A tyrosine, set in a loop just beyond a strand, marks the site where a nanobody (VHH) of 121 residues meets its target, a bacterial DUF192 domain-containing protein. All complexes described here are computer models, and the binding outcomes are predictions drawn from them, not measurements.

Target sequence: MKPDSPPSLAWARLWLRTAGWLLCALVLASCNHKTTRPAVLPAETEKAASAAPEESDMQPQMNLAKTSVTLTTPDGRQMTLIAQIASSEPEKAKGLMYRSSLPESEGMLFPYDHEEELGFYMANCYISLDMIFMNRDKVVIGIMKRAKPMDPTVLTIGKPSQYVLEVNGGFTDRHNIAVGTRLAWDSGKGAP

Starting nanobody: QVQLQESGGGLVQPGGSLRLSCAASGRTFSNYHASWFRQAPGKEREFVATAAASEGLEFYADSVQGRFTVSRDNAKNTVYLQMNSLKPEDTAVYYCAINRGRHHAFGIAYWGQGTQVTVSS

Computed backbone of the complex, before any changes:
Amino acid sequence: MKPDSPPSLAWARLWLRTAGWLLCALVLASCNHKTTRPAVLPAETEKAASAAPEESDMQPQMNLAKTSVTLTTPDGRQMTLIAQIASSEPEKAKGLMYRSSLPESEGMLFPYDHEEELGFYMANCYISLDMIFMNRDKVVIGIMKRAKPMDPTVLTIGKPSQYVLEVNGGFTDRHNIAVGTRLAWDSGKGAP
Amino acid sequence: QVQLQESGGGLVQPGGSLRLSCAASGRTFSNYHASWFRQAPGKEREFVATAAASEGLEFYADSVQGRFTVSRDNAKNTVYLQMNSLKPEDTAVYYCAINRGRHHAFGIAYWGQGTQVTVSS
């Protein structure tokens, strides 16, 4: 059912006064009727929280909380990096967009409250990224390698995950990071 | 809640055309990107096309660029996939899905049940 259809409601039609039209309209008080707009509920009228981006929104986000992330491969090798944490919806929405570089020892962590199928766009991302998908136990269950800069398609591994770590494109090959790798970080500092 | 239902699949000869529809119920999807994916037997699900939320922008996988056209009718809460010049490799179950637009990272919360497309002589 379409809102704003011409139902039994009238405010916009009190001024239809053409002579030919009047002959038809004299039998009916109004050809129009109020459209009752549903009450706007906050959750249901989530205007795209972002209309077209403002110019300040086209800048990289650099001031995110950070945590040390330890990766342990199935054969026991360990390494660490520093990840910025995209905790809030606006932080996840921007991610690594507009960055011109990302140091090899840095990344961005995307934590969620539960497992779900996650998608990523590379629109407005200037650098290639590897995306490391983890289950609720922080075990790597899939890797999207060398996601292409500016690619607007939806990237997914086709199965539920709860955490994603993004790093430079090619990182997982250079460091031999594989499915089954376990990650750990201090969840008490802005990361779940 | 949004529920998605695909329709319009079927058997078609190579070179033929089909038009898929995905109707949403529950609430309007005008604030969502609407995407088509497909999955052929023994293969992983792959992206096909997206009709972006409210902006008229469309995105396509390379394998379908120039042959497929995605469109949406927000008044009917429906997204369409016009598939022309169909090839046997387009044979798959086609799914629609929606997500919030303009987000680098997001949950893909709503999927349809799928509709079979078979391209065979």

Numbering runs sequentially along each chain and follows no antibody scheme. At the start, the nanobody's CDR3 lies along target residues E117 to Y121, the tyrosine in question, and reaches the helix bearing K92 and A93. Its framework and CDR2 meet the target loop from P152 to V154.

## Trial 1: H33D

The first replacement, H33D, is in CDR1, where the histidine only grazes target Y121. What it produces is tighter predicted binding, and it is carried forward.

The aspartate hydrogen-bonds to Y121, plausibly because a carboxylate is a good acceptor for a tyrosine hydroxyl. The nanobody also shifts, bringing its F37 against target T156 and its R100 into a salt bridge with target E89, so the gain may have several sources.

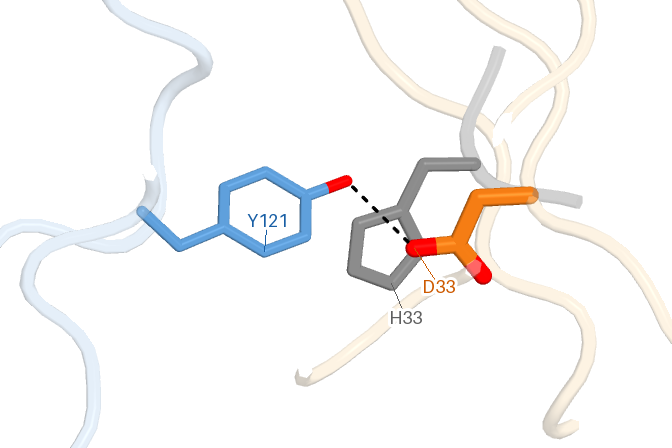
H33D beside target Y121, with the old side chain in gray, the new one in orange and the target in blue. These views use one predicted model apiece and draw its polar contacts as dashes; the description keeps to bonds found in a majority of the models.

## Trial 2: R102L, A105P and F106L

These replacements all fall in CDR3. R102 lightly brushes the target, including A93, M97 and Y121. A105 makes a backbone hydrogen bond with target K92 and nestles against K92, F110 and F120. F106 pairs its backbone with target G119 and lies against G119, F120, Y121 and V154. With the set in place, binding drops sharply in the model, and none is kept.

No reliable binding arrangement emerges. Proline lacks a backbone NH and leucine lacks a flat ring, either of which could matter, but the effects cannot be separated.

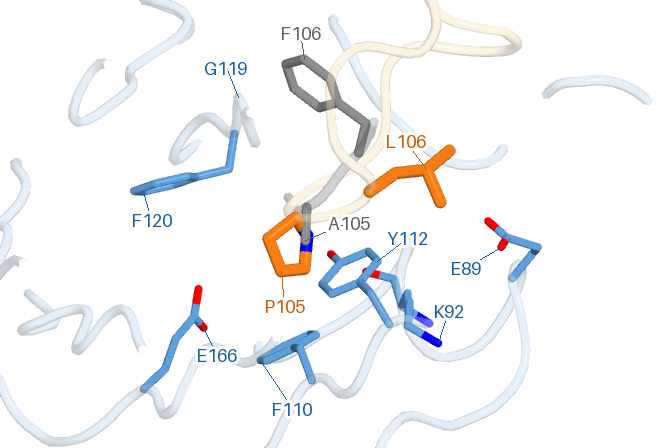
A105P and F106L with nearby target residues, including K92, F110, G119 and F120.

## Trial 3: N31G, H104R and A105V

N31, in CDR1, has no persistent contact with the target. H104, in CDR3, sits among target G95, M97, F110, F120 and E166, and hydrogen-bonds to E166 and the backbones of A93 and Y121. A105 lies against target K92, F110 and F120. In terms of predicted binding, the combination is a long step backward from the best design so far, and it is discarded.

The complex cannot be modeled with confidence. Larger side chains at 104 and 105 may crowd the site, though no single replacement can be blamed here.

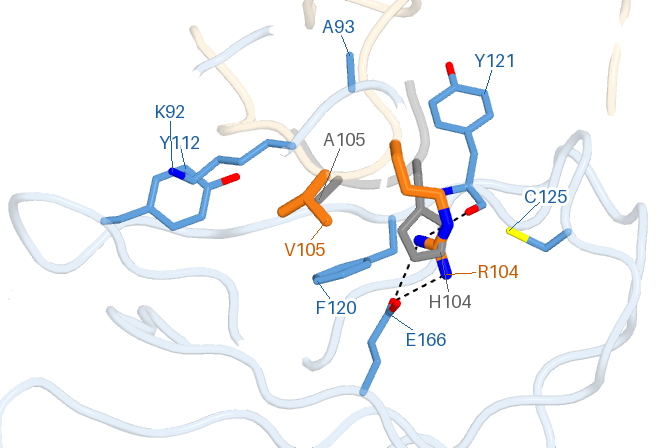
H104R and A105V with nearby target residues, including K92, A93, F120 and E166.

## Trial 4: H104R

H104R now comes alone, removing the ring that lies against target F110 and F120 and bonds to E166. What it produces is much weaker predicted binding, so the histidine stays.

Again the model finds no convincing placement. Arginine might seem a natural partner for a glutamate, but this pocket probably needs histidine's compact shape more than a positive charge.

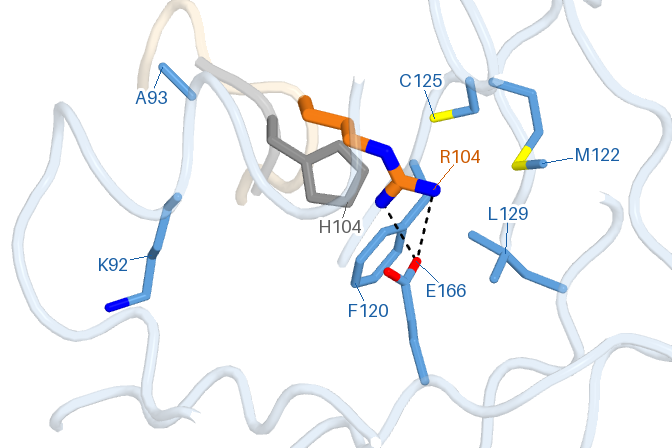
H104R with nearby target residues, including A93, F120, C125 and E166.

## Trial 5: H103G

H103G removes a CDR3 side chain that rests against target E89 and A93. Binding rises, according to the model, and the glycine joins D33 in the best design so far.

G103 only skims target A93, M97 and Y121. As the nanobody resettles, its R100 trades target E89 for a salt bridge with E116, and its F37 leaves target T156. The contacts do not clearly explain the gain; glycine may let the loop bend more comfortably just before H104.

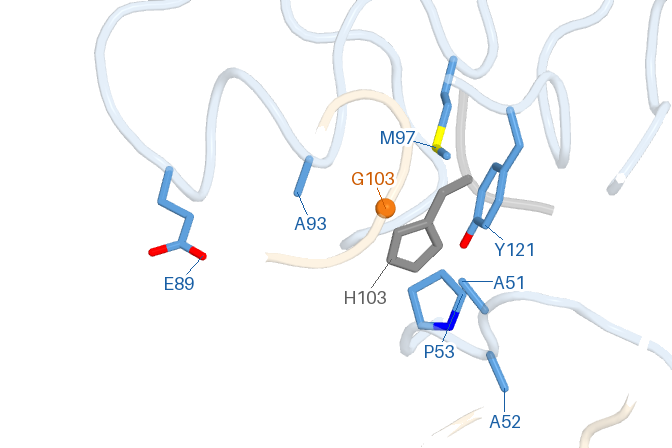
H103G with nearby target residues, including E89, A93, M97 and Y121.

## Trial 6: A105T

A105T alters the CDR3 methyl group lying against target K92, F110 and F120. In terms of predicted binding, it falls far behind the best design so far and is not retained.

Threonine preserves the backbone bond with K92 and the contacts with F110 and F120, and adds hydrogen bonds to target Y112 and the K92 backbone. However, it no longer fits closely against K92, and the nanobody moves. A branched side chain is probably too bulky here for the extra bonds to compensate.

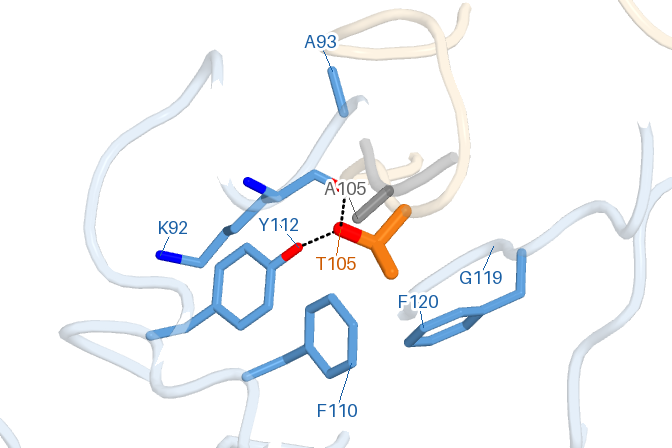
A105T among target K92, F110, Y112 and F120, with the old binder superimposed on the new pose.

## Trial 7: F106V

F106V replaces the CDR3 ring that covers target G119, F120 and V154. What it produces is far weaker predicted binding, and the phenylalanine remains.

The variant has no dependable modeled position. Because glycine has no side chain, G119 likely leaves a flat patch that a ring can cover and a short, branched valine cannot.

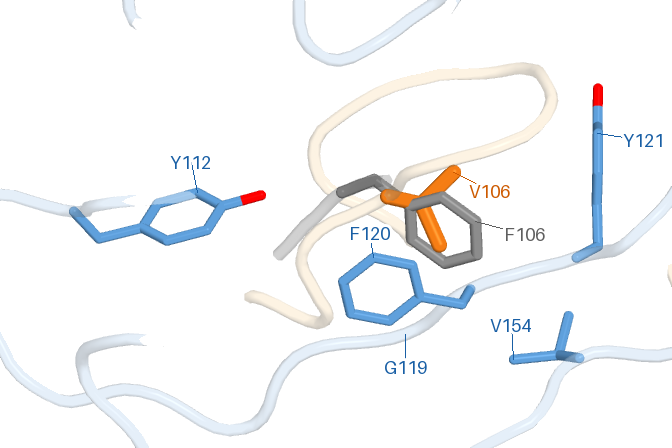
F106V near target G119, F120, Y121 and V154, with the variant superimposed on the earlier design's pose.

## Trial 8: F29I

F29I changes a CDR1 residue with no lasting target contact. Binding holds roughly steady in the model, and the replacement is not adopted.

Isoleucine also stays clear of the target. Exchanging hydrophobic residues away from the interface presumably changes little that the target encounters.

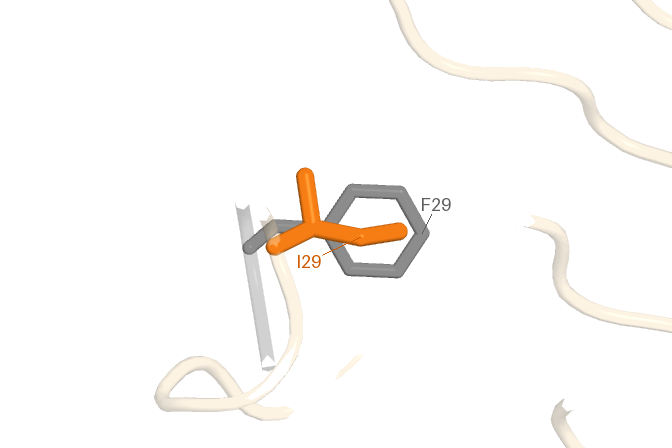
F29I, with the old binder superimposed on the new pose and no target residue close enough to draw.

## Trial 9: A52R, H104R and A105T

A52, in CDR2, makes no consistent contact. H104 occupies the pocket lined by target G95, F110, F120 and E166, with A105 next to it against target K92, F110 and F120. In terms of predicted binding, the trio is a major setback from the best design so far, and all are dropped.

R52 just reaches target Y121, to which the nanobody's D33 bonds in the shifted complex. R104 forms a salt bridge with target E166 but leaves G95, F110 and F120 for K94, M97 and C125. T105 loses the backbone-to-backbone bond with K92. H104R and A105T each fared badly alone, so they are the likely causes, and little can be concluded about A52R.

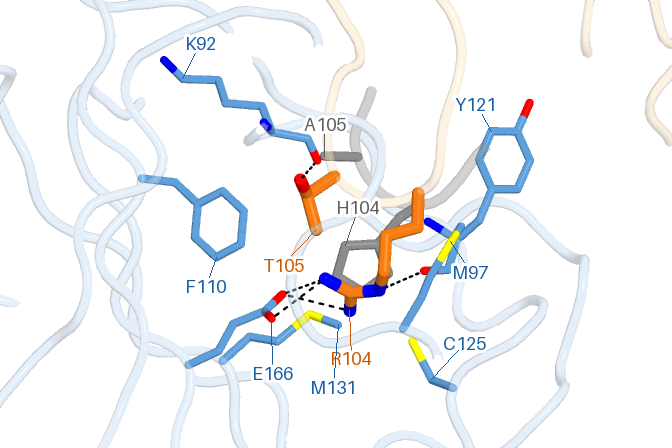
H104R and A105T with nearby target residues, including K92, M97, F110, C125 and E166.

## Trial 10: F106N

F106N puts a polar amide in place of the ring lying over target G119, F120 and V154. What it produces is a large loss of predicted binding, so it is set aside.

No trustworthy complex results. Asparagine and valine differ in polarity yet fare alike, which suggests that the broad ring is what both lack.

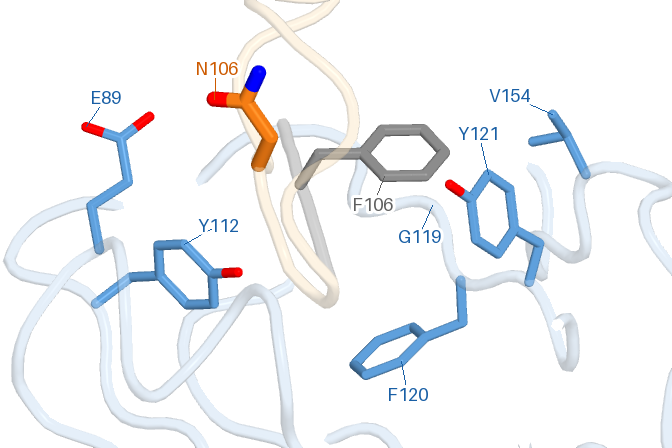
F106N near target G119, F120, Y121 and V154, with the variant superimposed on the earlier design's pose.

## Trial 11: A52R, F59V and R100Y

In CDR2, A52 makes no regular contact and F59 leans on target P152. In CDR3, R100 forms a salt bridge with target E116. With these replacements, modeled binding rises, and all are carried forward alongside D33 and G103.

R52 lies along target Y121 and hydrogen-bonds to it and to the backbone of target P152, a reach that alanine lacks. V59 touches target P152 and T153, while Y100 gives up the salt bridge and only brushes target A39. The nanobody shifts, adding contacts from its V2 to target L41 and its F106 to target Y121, plus a salt bridge from its E44 to target K159. The CDR2 contacts look favorable, but this trial cannot divide the credit.

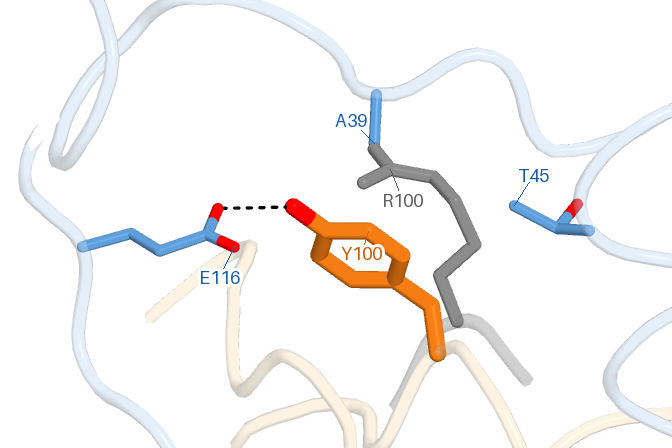
R100Y near target A39, T45 and E116, with the old binder superimposed on the new pose.

## Trial 12: V59F

V59F restores the original CDR2 residue where valine meets target P152 and T153. In terms of predicted binding, it is a step backward from the best design so far, and valine is kept.

Phenylalanine touches only P152. The nanobody moves, separating its R102 from target A49 and its Y110 from target A39. Valine therefore appears to contribute in its own right, perhaps because its smaller size lets the nanobody sit closer.

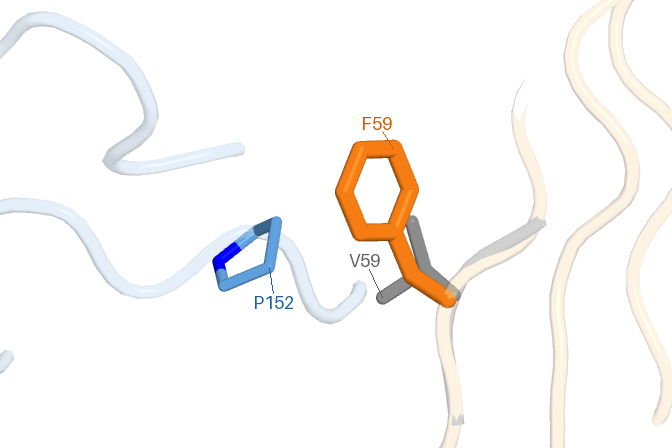
V59F beside target P152, with the old binder superimposed on the new pose.

## Trial 13: H104R

H104R is applied to the updated design, where the histidine still lies among target G95, M97, F110, F120 and E166. What it produces is far weaker predicted binding, and it is rejected.

Arginine keeps the backbone bonds and forms a salt bridge with E166, but abandons F110 and F120 and extends toward target K94 and C125. The nanobody's V2, E44 and R102 also lose their respective contacts with target L41, K159 and A49. The charge pair apparently cannot repay the poorer fit.

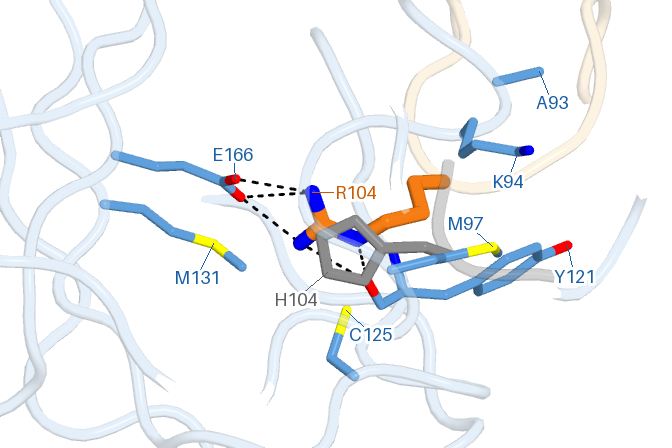
H104R with nearby target residues, including K94, M97, Y121, C125 and E166.

## Trial 14: F106V

F106V also returns, with the ring now touching target Y121 as well as G119, F120 and V154. Binding falls steeply in the model, and F106 is retained.

Once more there is no credible placement. The contacts gained elsewhere seem unable to stand in for this ring.

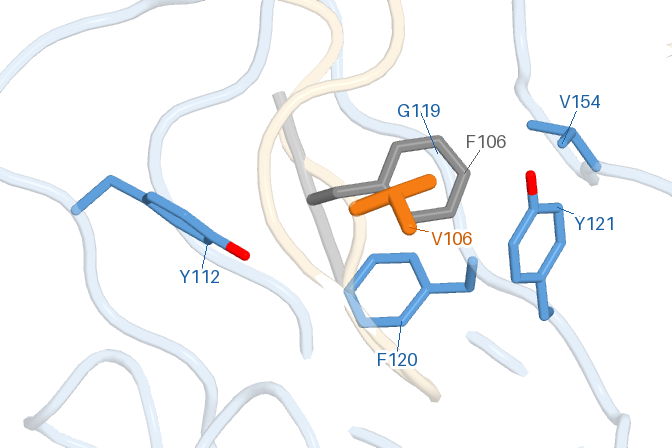
F106V with target Y112, G119, F120, Y121 and V154.

## Trial 15: A105T

A105T is repeated, with the alanine still tucked against target K92, F110 and F120. In terms of predicted binding, it is a large retreat from the best design so far, and alanine stays.

Threonine again bonds to target Y112 and the K92 backbone while losing the close fit against K92. The nanobody shifts, and its E44 loses the salt bridge with target K159. Crowding remains the likeliest explanation.

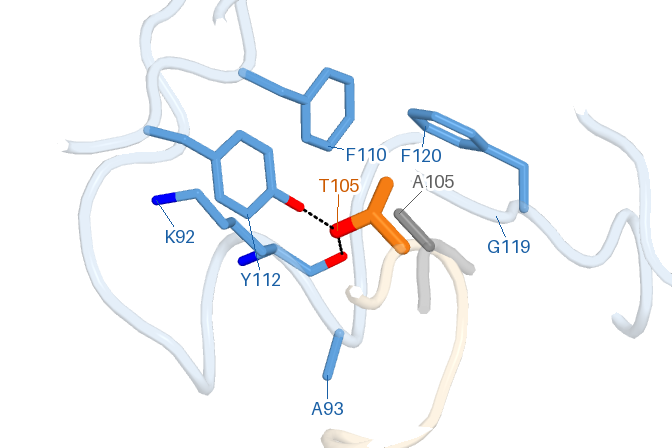
A105T with nearby target residues, including K92, F110, Y112 and F120.

## The final design and the target's preferences

The best design overall comes from trial 11 and carries H33D, A52R, F59V, R100Y and H103G. It is predicted to bind far better than the starting nanobody, although its modeled interface is only moderately certain.

Final nanobody: QVQLQESGGGLVQPGGSLRLSCAASGRTFSNYDASWFRQAPGKEREFVATARASEGLEVYADSVQGRFTVSRDNAKNTVYLQMNSLKPEDTAVYYCAINYGRGHAFGIAYWGQGTQVTVSS

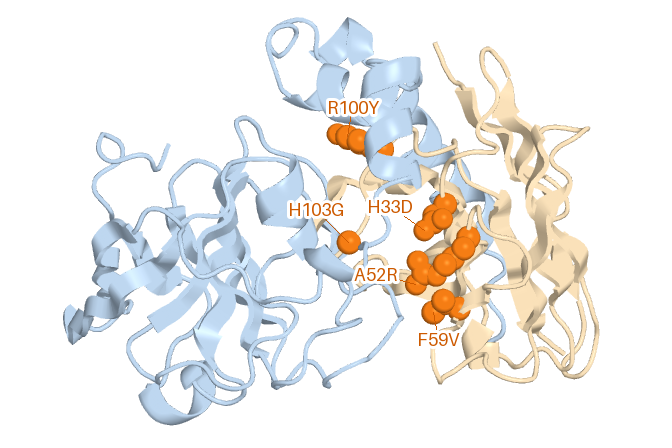
The whole final complex, with the target in pale blue, the binder in pale orange and the side chains that differ from the start as orange spheres.

The predictions favor a CDR3 that pairs its backbone with target K92, A93, E117, G119 and Y121, with binder positions 104 to 106 carrying the interface. Position 104 suits histidine, which fits against target F110 and F120 while bonding to E166. Position 105 suits a small alanine, and position 106 a phenylalanine ring over target G119 and V154.

Around this core, the models favor glycine at binder position 103, aspartate at 33 to bond with target Y121, and a compact valine at 59 against target P152 and T153. R52 and Y100 belong to the best design, but neither was tested alone.

The predictions argue against arginine at 104, added bulk at 105 and smaller, nonaromatic residues at 106. In the core of this site, a new hydrogen bond or salt bridge is not expected to make up for a side chain of unsuitable shape.